Mutating a minibinder against a peptidoglycan binding domain-containing protein

The target is a peptidoglycan binding domain-containing protein from Actinomycetes.

Target sequence, possibly a single domain of the protein: MERVAGDTAAPAPRPSATAPATSAPSAPARVPAEEGFLREGDSGPEVAELQERLLRIPDVYRSGAPDGRYDATLSAAVARFQLWYGVRGDETGVYGDDTRFALESRTGRPEG

Starting binder sequence: DEREENLKKYKELPKELDKIFEEYLKDLKEARKKAGSSAELRKEKDKIFDKFNKKHQEFYNKNKDELEELRKEFLQ

Co-folded model of the target and the binder:
Amino acid sequence: MERVAGDTAAPAPRPSATAPATSAPSAPARVPAEEGFLREGDSGPEVAELQERLLRIPDVYRSGAPDGRYDATLSAAVARFQLWYGVRGDETGVYGDDTRFALESRTGRPEG
Amino acid sequence: DEREENLKKYKELPKELDKIFEEYLKDLKEARKKAGSSAELRKEKDKIFDKFNKKHQEFYNKNKDELEELRKEFLQ
């Protein structure tokens, strides 16, 4: 019973391989923020909020979208923000406590 | 036409920022290869960060009117 839940051998518009976890977020094991930090490979609403905030900062995430996926483009945008705004307490390209504080201070509150 | 000239500047400013950032990443990669410990790497990262943060500040100062106008116009 290979790709029955997904696709069988033929791609039938969705190669189902191992990845048909579409619509609803990934069902497979995923760890969005094991340490409370966000980094490449993470996904979820916290990533989308980060992306929305970065889009408000000029010239750091112009080609990005708030799709909730922390990919290499987002990692580069975070690193660019860190360098530009003098944030050095976190790993380069990782959205940790110092970067979050700096970004939220420049873009306003997440919610009331 | 002023608009055409401003558009060219706005296109060139991001490219220059990208160049500075690419050099920063290159220096970080080299530091990760050279450093023999986490403490050494942190020291090198701080030096590289200071170097390129200063380059960004100098670029910003040179182009501050255009960069600030770009920020205001984003809210357009």

All structures and binding changes described here are computer predictions, not laboratory measurements.

1. The starting binder is the first working design, and the mutation D50->E in its second helix is computed to be strongly unfavorable. D50 forms a salt bridge with R88, in a loop of the target, whereas the glutamate variant cannot be placed on the target with confidence. Glutamate keeps the negative charge but is one methylene longer, so reach and geometry may matter here as well as charge. D50 stays.

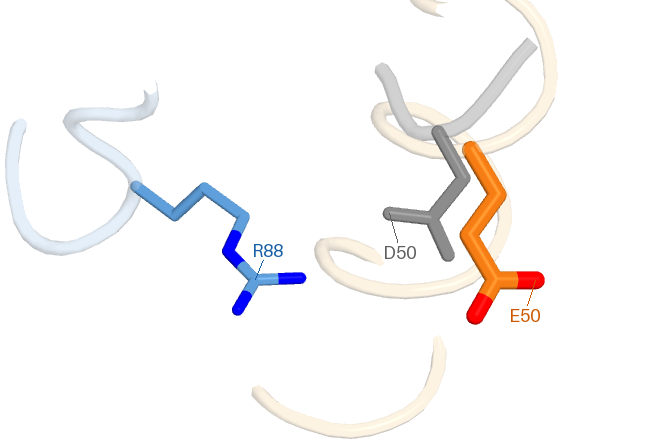
The binder's D50->E beside target R88, with the old side chain in gray, the new one in orange and the target residue in blue. The close-ups each come from a single predicted structure, whose polar contacts are dashed; the text counts only contacts that most of the models share.

2. R71->L, near the end of the binder's second helix, is computed to be highly unfavorable. The arginine rests against target loop residue P58, and with leucine no reliable binding mode emerges. Leucine should be a reasonable neighbor for a nonpolar proline ring, so this contact does not explain the size of the loss. The mutation is dropped.

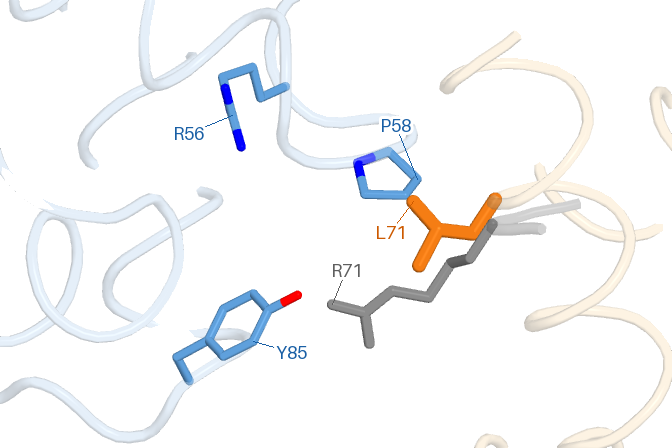
R71->L with target R56, P58 and Y85, the variant superimposed on the earlier design's pose.

3. For F49->R, in the binder's second helix, the computed effect is strongly unfavorable. F49 lies across target Q82, L83, G86, V87 and R88, where a helix ends and a loop begins. The arginine variant has no well-defined position on the target. A flexible, charged chain is probably a poor substitute for a flat nonpolar ring on this surface, and it may also be repelled by target R88. The working design keeps F49.

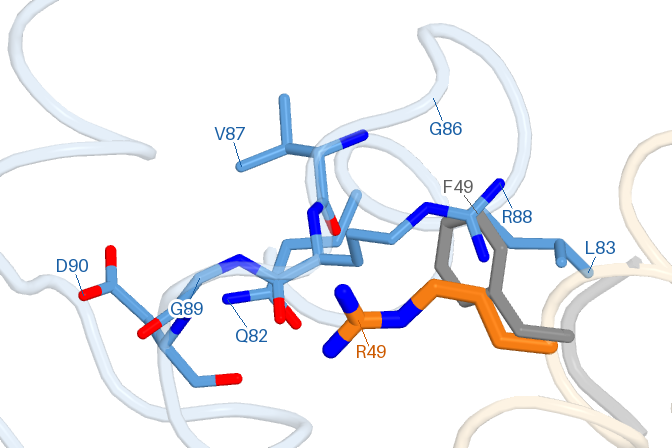
F49->R overlaid on the earlier pose, with target Q82, L83 and the stretch from G86 to D90.

4. Together, F52->G and R71->V in the binder's second helix are computed to be roughly neutral. F52 sits against target L83, which glycine only grazes, and valine gives up the contact with target P58 without finding a lasting replacement. Neither original side chain seems indispensable, although the effects of the two mutations cannot be separated. This also argues against blaming the leucine result simply on the removal of R71. Neither mutation is adopted.

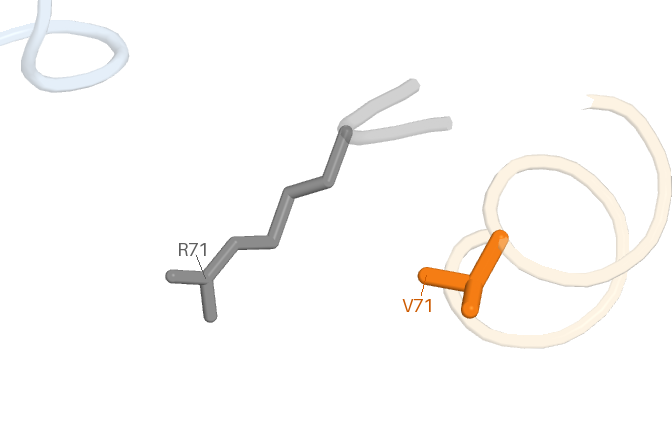
R71->V, with the old binder superimposed on the new pose and no target residue near enough to draw.

5. In the binder's first helix, Y24->F is computed to be very unfavorable. The tyrosine leans on target L83, and without its hydroxyl the modelled complex becomes uncertain. Phenylalanine retains the ring, and Y24 shows no steady hydrogen bond to the target in this design, so the contacts leave the result unexplained. Y24 is retained.

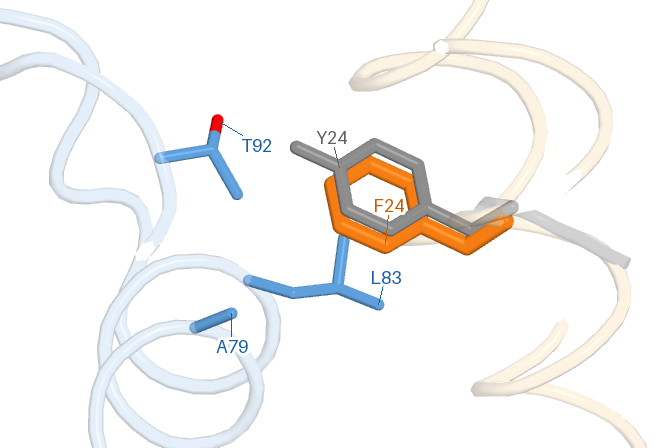
Y24->F among target A79, L83 and T92.

6. Combining F21->Q in the binder's first helix with F49->Y in its second is computed to be strongly unfavorable. In the working design, F21 covers A79 and R80 on the target helix, while F49 covers the end of that helix and the following loop. The variant yields no dependable complex. Both mutations bring polar groups to places held by nonpolar rings, a plausible cost, but either could be responsible. Both are discarded.

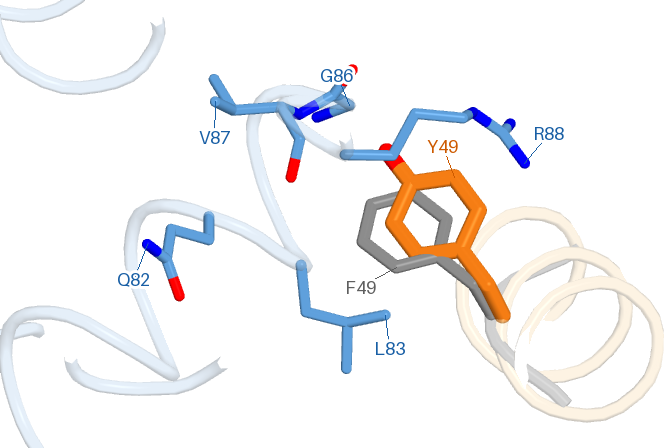
F49->Y placed on the earlier pose, alongside target Q82, L83, G86, V87 and R88.

7. The single binder mutation F49->H is computed to be unfavorable by a wide margin. The phenylalanine's broad contact around target L83 and G86 gives way to a complex too uncertain to interpret. Histidine is flat and aromatic, but also smaller and more polar, which suggests that a ring alone is not enough for this patch. The working design is unchanged.

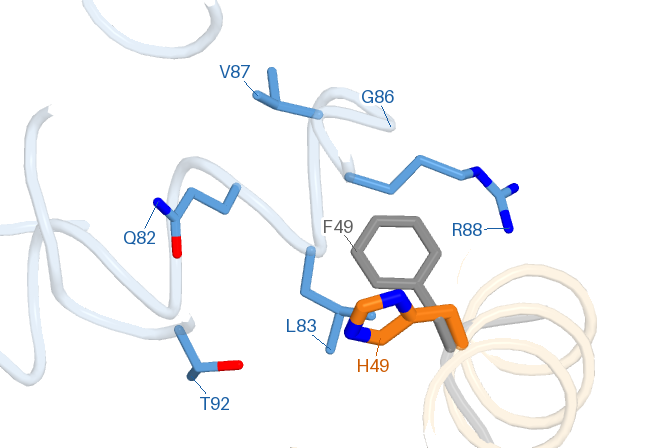
F49->H overlaid on the earlier pose, with target Q82, L83, G86 to R88 and T92.

8. A variant with P14->L in the binder's first helix and F52->M in its second is computed to be favorable. Proline touches target R62, whereas leucine reaches both R62 and D59. Methionine preserves the contact with target L83. Elsewhere, target D59 gains a hydrogen bond from binder Y10 and a salt bridge from binder R71, while binder D18 loses its salt bridge to target R80. Replacing proline may make the helix more regular and improve its fit around D59, but neither mutation is tested alone. Both enter the working design.

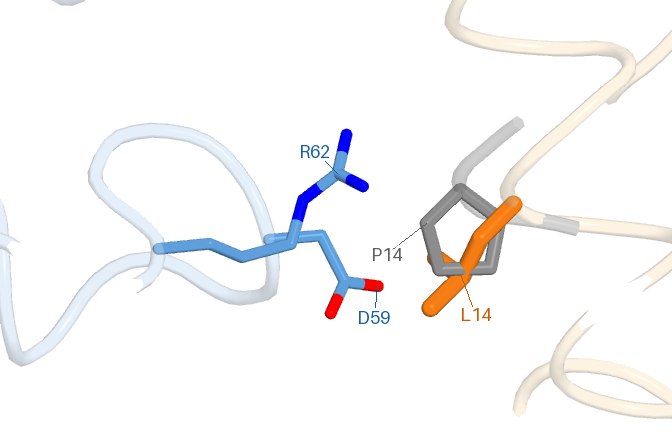
P14->L next to target D59 and R62.

9. With R71->Y in the binder's second helix, the computed result is essentially neutral. Arginine contacts target P58 and pairs with the charge of target D59. Tyrosine lies against both and makes a hydrogen bond to D59. Its ring and hydroxyl appear to do much the same job as arginine's long chain and charged tip. With no clear gain, R71 remains.

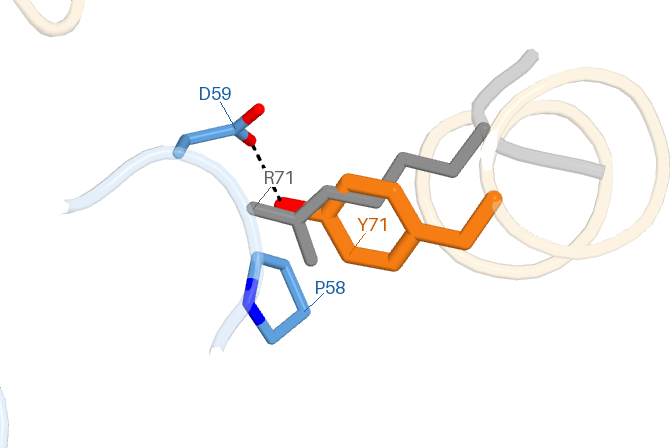
R71->Y beside target P58 and D59.

10. Y10->G, in the binder's first helix, is computed to be unfavorable. Removing the side chain removes its hydrogen bond to target D59, and binder R71 loses its salt bridge to the same residue. Binder D18 regains its pairing with target R80, and binder I20 and F21 pick up target W84, but these gains evidently fall short. The polar contacts around D59 seem valuable, and glycine may also loosen the helix. Y10 is kept.

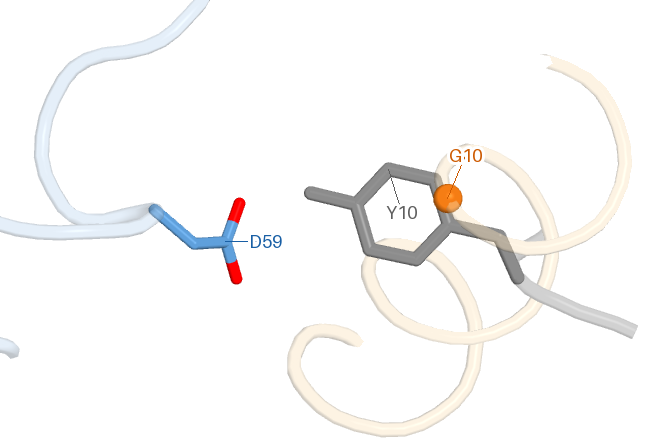
Y10->G with target D59.

11. Next comes N53->L in the binder's second helix, which is computed to be unfavorable. Asparagine makes a hydrogen bond to the backbone of target L83. Leucine settles against target L83 and G86, but its side chain cannot form that bond. Backbone carbonyls at the end of a helix often lack partners, so covering this spot with hydrocarbon probably costs more than the packing returns. The mutation is not carried forward.

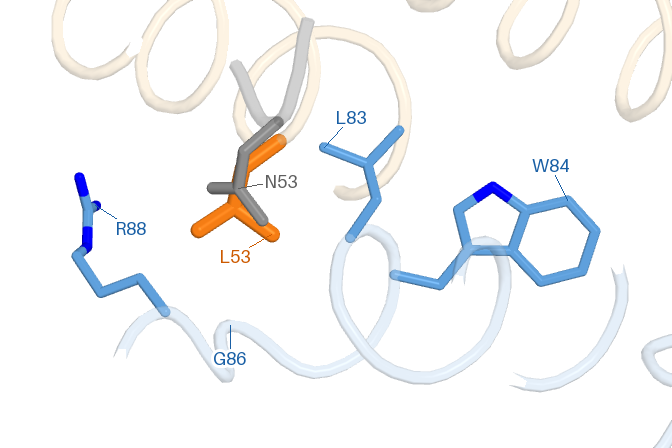
N53->L near target L83, W84, G86 and R88.

12. The pair F49->N and R71->Q, both in the binder's second helix, is computed to be highly unfavorable. The binder adopts a different pose, in which N49 has no lasting hold on the patch that phenylalanine covered. Q71 leaves target P58 and D59 to lie against target W84 and Y85, with a hydrogen bond to the W84 backbone. Losing the F49 ring may be what releases the original pose, though the paired change cannot establish this. New contacts need not mean a better design, and the variant is set aside.

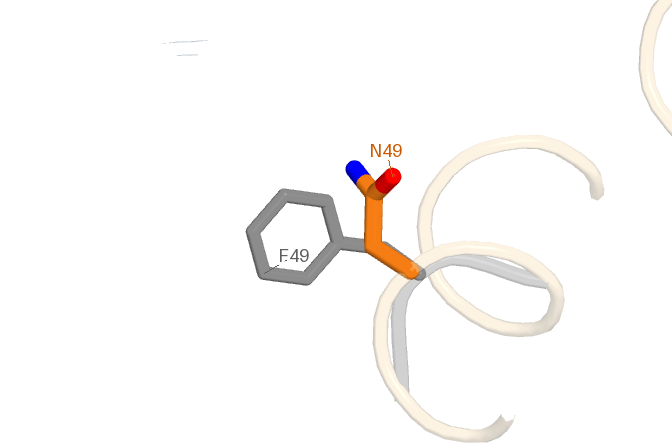
F49->N, with the old binder overlaid on the new pose and no target residue within drawing range.

13. F21->L in the binder's first helix, together with Q57->M in its second, is computed to be unfavorable. F21 now spans target A76, A79 and R80, while leucine keeps A79 and R80 but misses A76. Neither residue at binder position 57 touches the target consistently. A salt bridge from binder D18 to target R80 and a hydrogen bond from binder Y24 to target T92 appear without making up the difference. Reduced coverage of the target helix is a plausible cause, although Q57->M may contribute. Neither mutation is kept.

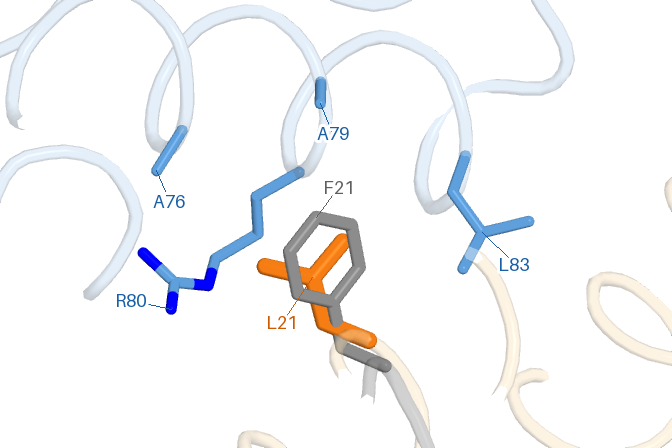
F21->L with target A76, A79, R80 and L83, the old binder superimposed on the new pose.

14. At the beginning of the binder's second helix, S38->G is computed to be favorable. Neither serine nor glycine makes persistent contact with the target, so the interface offers no direct explanation. Glycine permits backbone angles that other residues resist and might ease the turn between the helices, but that is conjecture. G38 joins the working design.

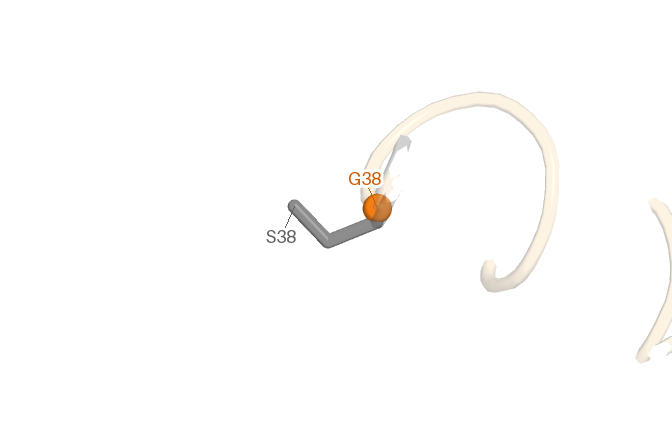
S38->G, with no target residue close enough to be shown.

15. The computed effect of Y10->K, in the binder's first helix, is strongly unfavorable. Tyrosine's hydrogen bond to target D59 disappears, and lysine forms no stable contact despite being opposite in charge to the aspartate. Other contacts present in the working design go too: binder Q57's hydrogen bond to the backbone of target W84, and binder L75's packing against target P58. A rigid ring may present a donor to D59 better than a flexible chain can. Y10 stays.

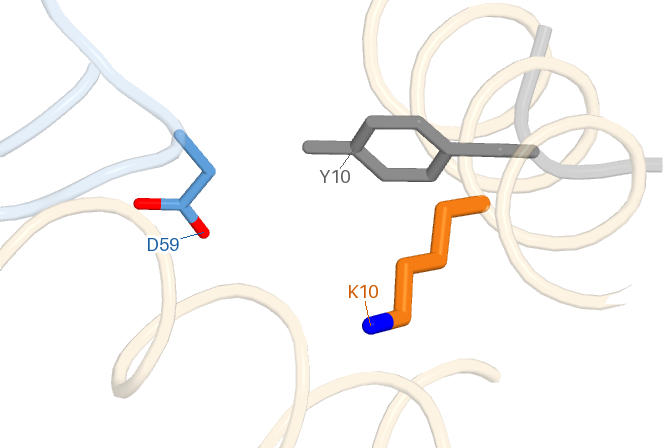
Y10->K and target D59.

16. Introducing F49->Q and L67->P into the binder's second helix is computed to be very unfavorable. Of the patch under F49, glutamine retains only target R88, and proline loses leucine's faint contact with target D59. The binder slips from its position. Its D18 pairs with target R80, but its Y10, N53 and Q57 lose their hydrogen bonds to the target. Both the missing ring and a helix-breaking proline could contribute, and both mutations are rejected.

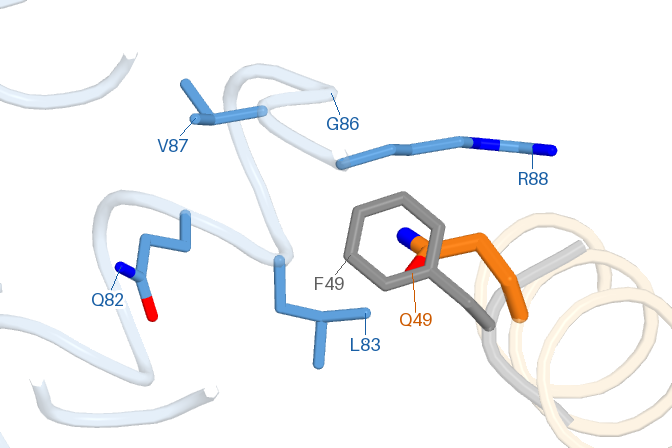
F49->Q with target Q82, L83, G86, V87 and R88.

17. N53->H, in the binder's second helix, is computed to be favorable. Histidine keeps asparagine's hydrogen bond to the backbone of target L83 and adds packing against target Y85 and G86. Binder Y10 also settles against target D59, while binder Q57 gives up its bond to the backbone of target W84. Leucine offered packing without the hydrogen bond and did worse than asparagine, so extra surface here seems to help when that bond survives. H53 becomes part of the working design.

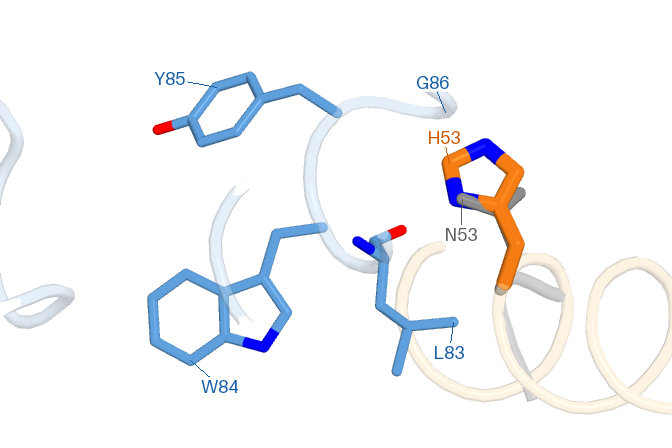
N53->H beside target L83, W84, Y85 and G86.

18. On its own, F21->Q in the binder's first helix is computed to be strongly unfavorable. Where phenylalanine lies over target A79 and R80, glutamine still touches R80 and forms hydrogen bonds to the target's A79 backbone and to its W84. Further away, packing is lost between binder Y10 and target D59, and between binder L75 and target P58. The new bonds apparently cannot replace a broad nonpolar face, perhaps because an amide must give up bonds to water to make them. F21 is retained.

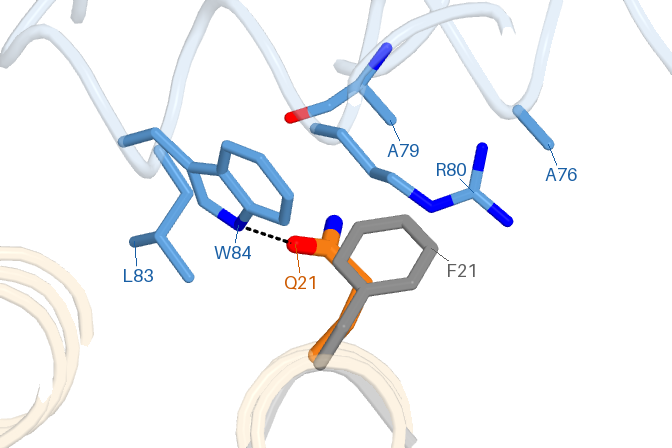
F21->Q among target A76, A79, R80, L83 and W84.

19. For F49->D in the binder's second helix, the outcome is computed to be highly unfavorable. With the ring gone from target Q82, L83 and G86 to R88, no trustworthy arrangement of the two proteins is found. Aspartate could in principle pair with target R88, but it is short and costly to strip of water, and this site appears to need nonpolar coverage. The working design keeps F49.

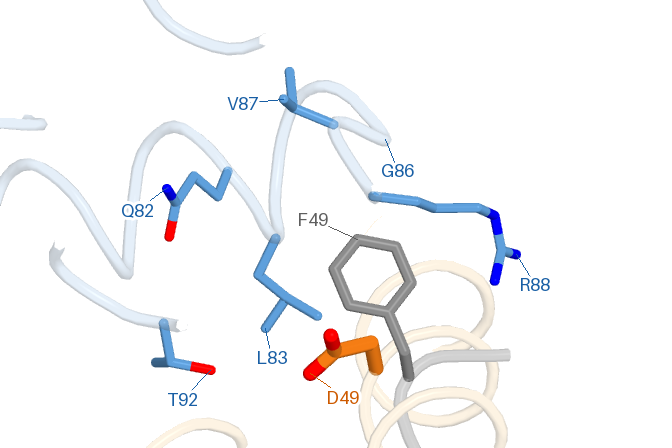
F49->D superimposed on the earlier pose, with target Q82, L83, G86 to R88 and T92.

The best design overall carries P14->L, S38->G, F52->M and N53->H. It is computed to be far more favorable than the starting binder, and its interface is predicted with confidence.

Final binder sequence: DEREENLKKYKELLKELDKIFEEYLKDLKEARKKAGSGAELRKEKDKIFDKMHKKHQEFYNKNKDELEELRKEFLQ

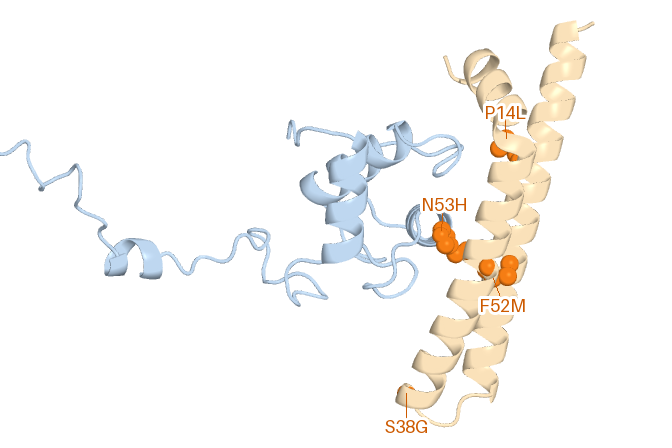
The whole final complex, with the target in pale blue, the binder in pale orange and the side chains that differ from the start as orange spheres.

The predictions favor a binder that covers the target's A79 to R88 stretch with aromatic rings. Phenylalanine is preferred at binder position 49, over the junction of helix and loop, and at position 21, over target A79 and R80. Every variant that replaces either does worse. Binder Y24 and M52 meet target L83, with position 24 favoring tyrosine over phenylalanine and position 52 appearing more tolerant. Binder L17 and H56 contact target W84, but no alternatives are tested there.

Around these rings, the predictions favor polar groups of suitable shape and reach. Binder position 53 does best with histidine, which both bonds to the target backbone and packs against it, and position 50 prefers aspartate to glutamate opposite target R88. At the target's P58, D59 and R62, the favored binder has tyrosine at position 10 and arginine or tyrosine at 71, with L75 against P58 and D18 paired with R62. Leucine at binder position 14 also contacts this loop, though its benefit is seen only together with M52. Glycine at binder position 38 helps without a steady target contact.

The changes to avoid, on these predictions, are polar or charged replacements for the binder's F21 and F49, glycine or lysine at position 10, and leucine at 53 or 71. Even mutations as conservative as D50->E and Y24->F can carry a large computed cost.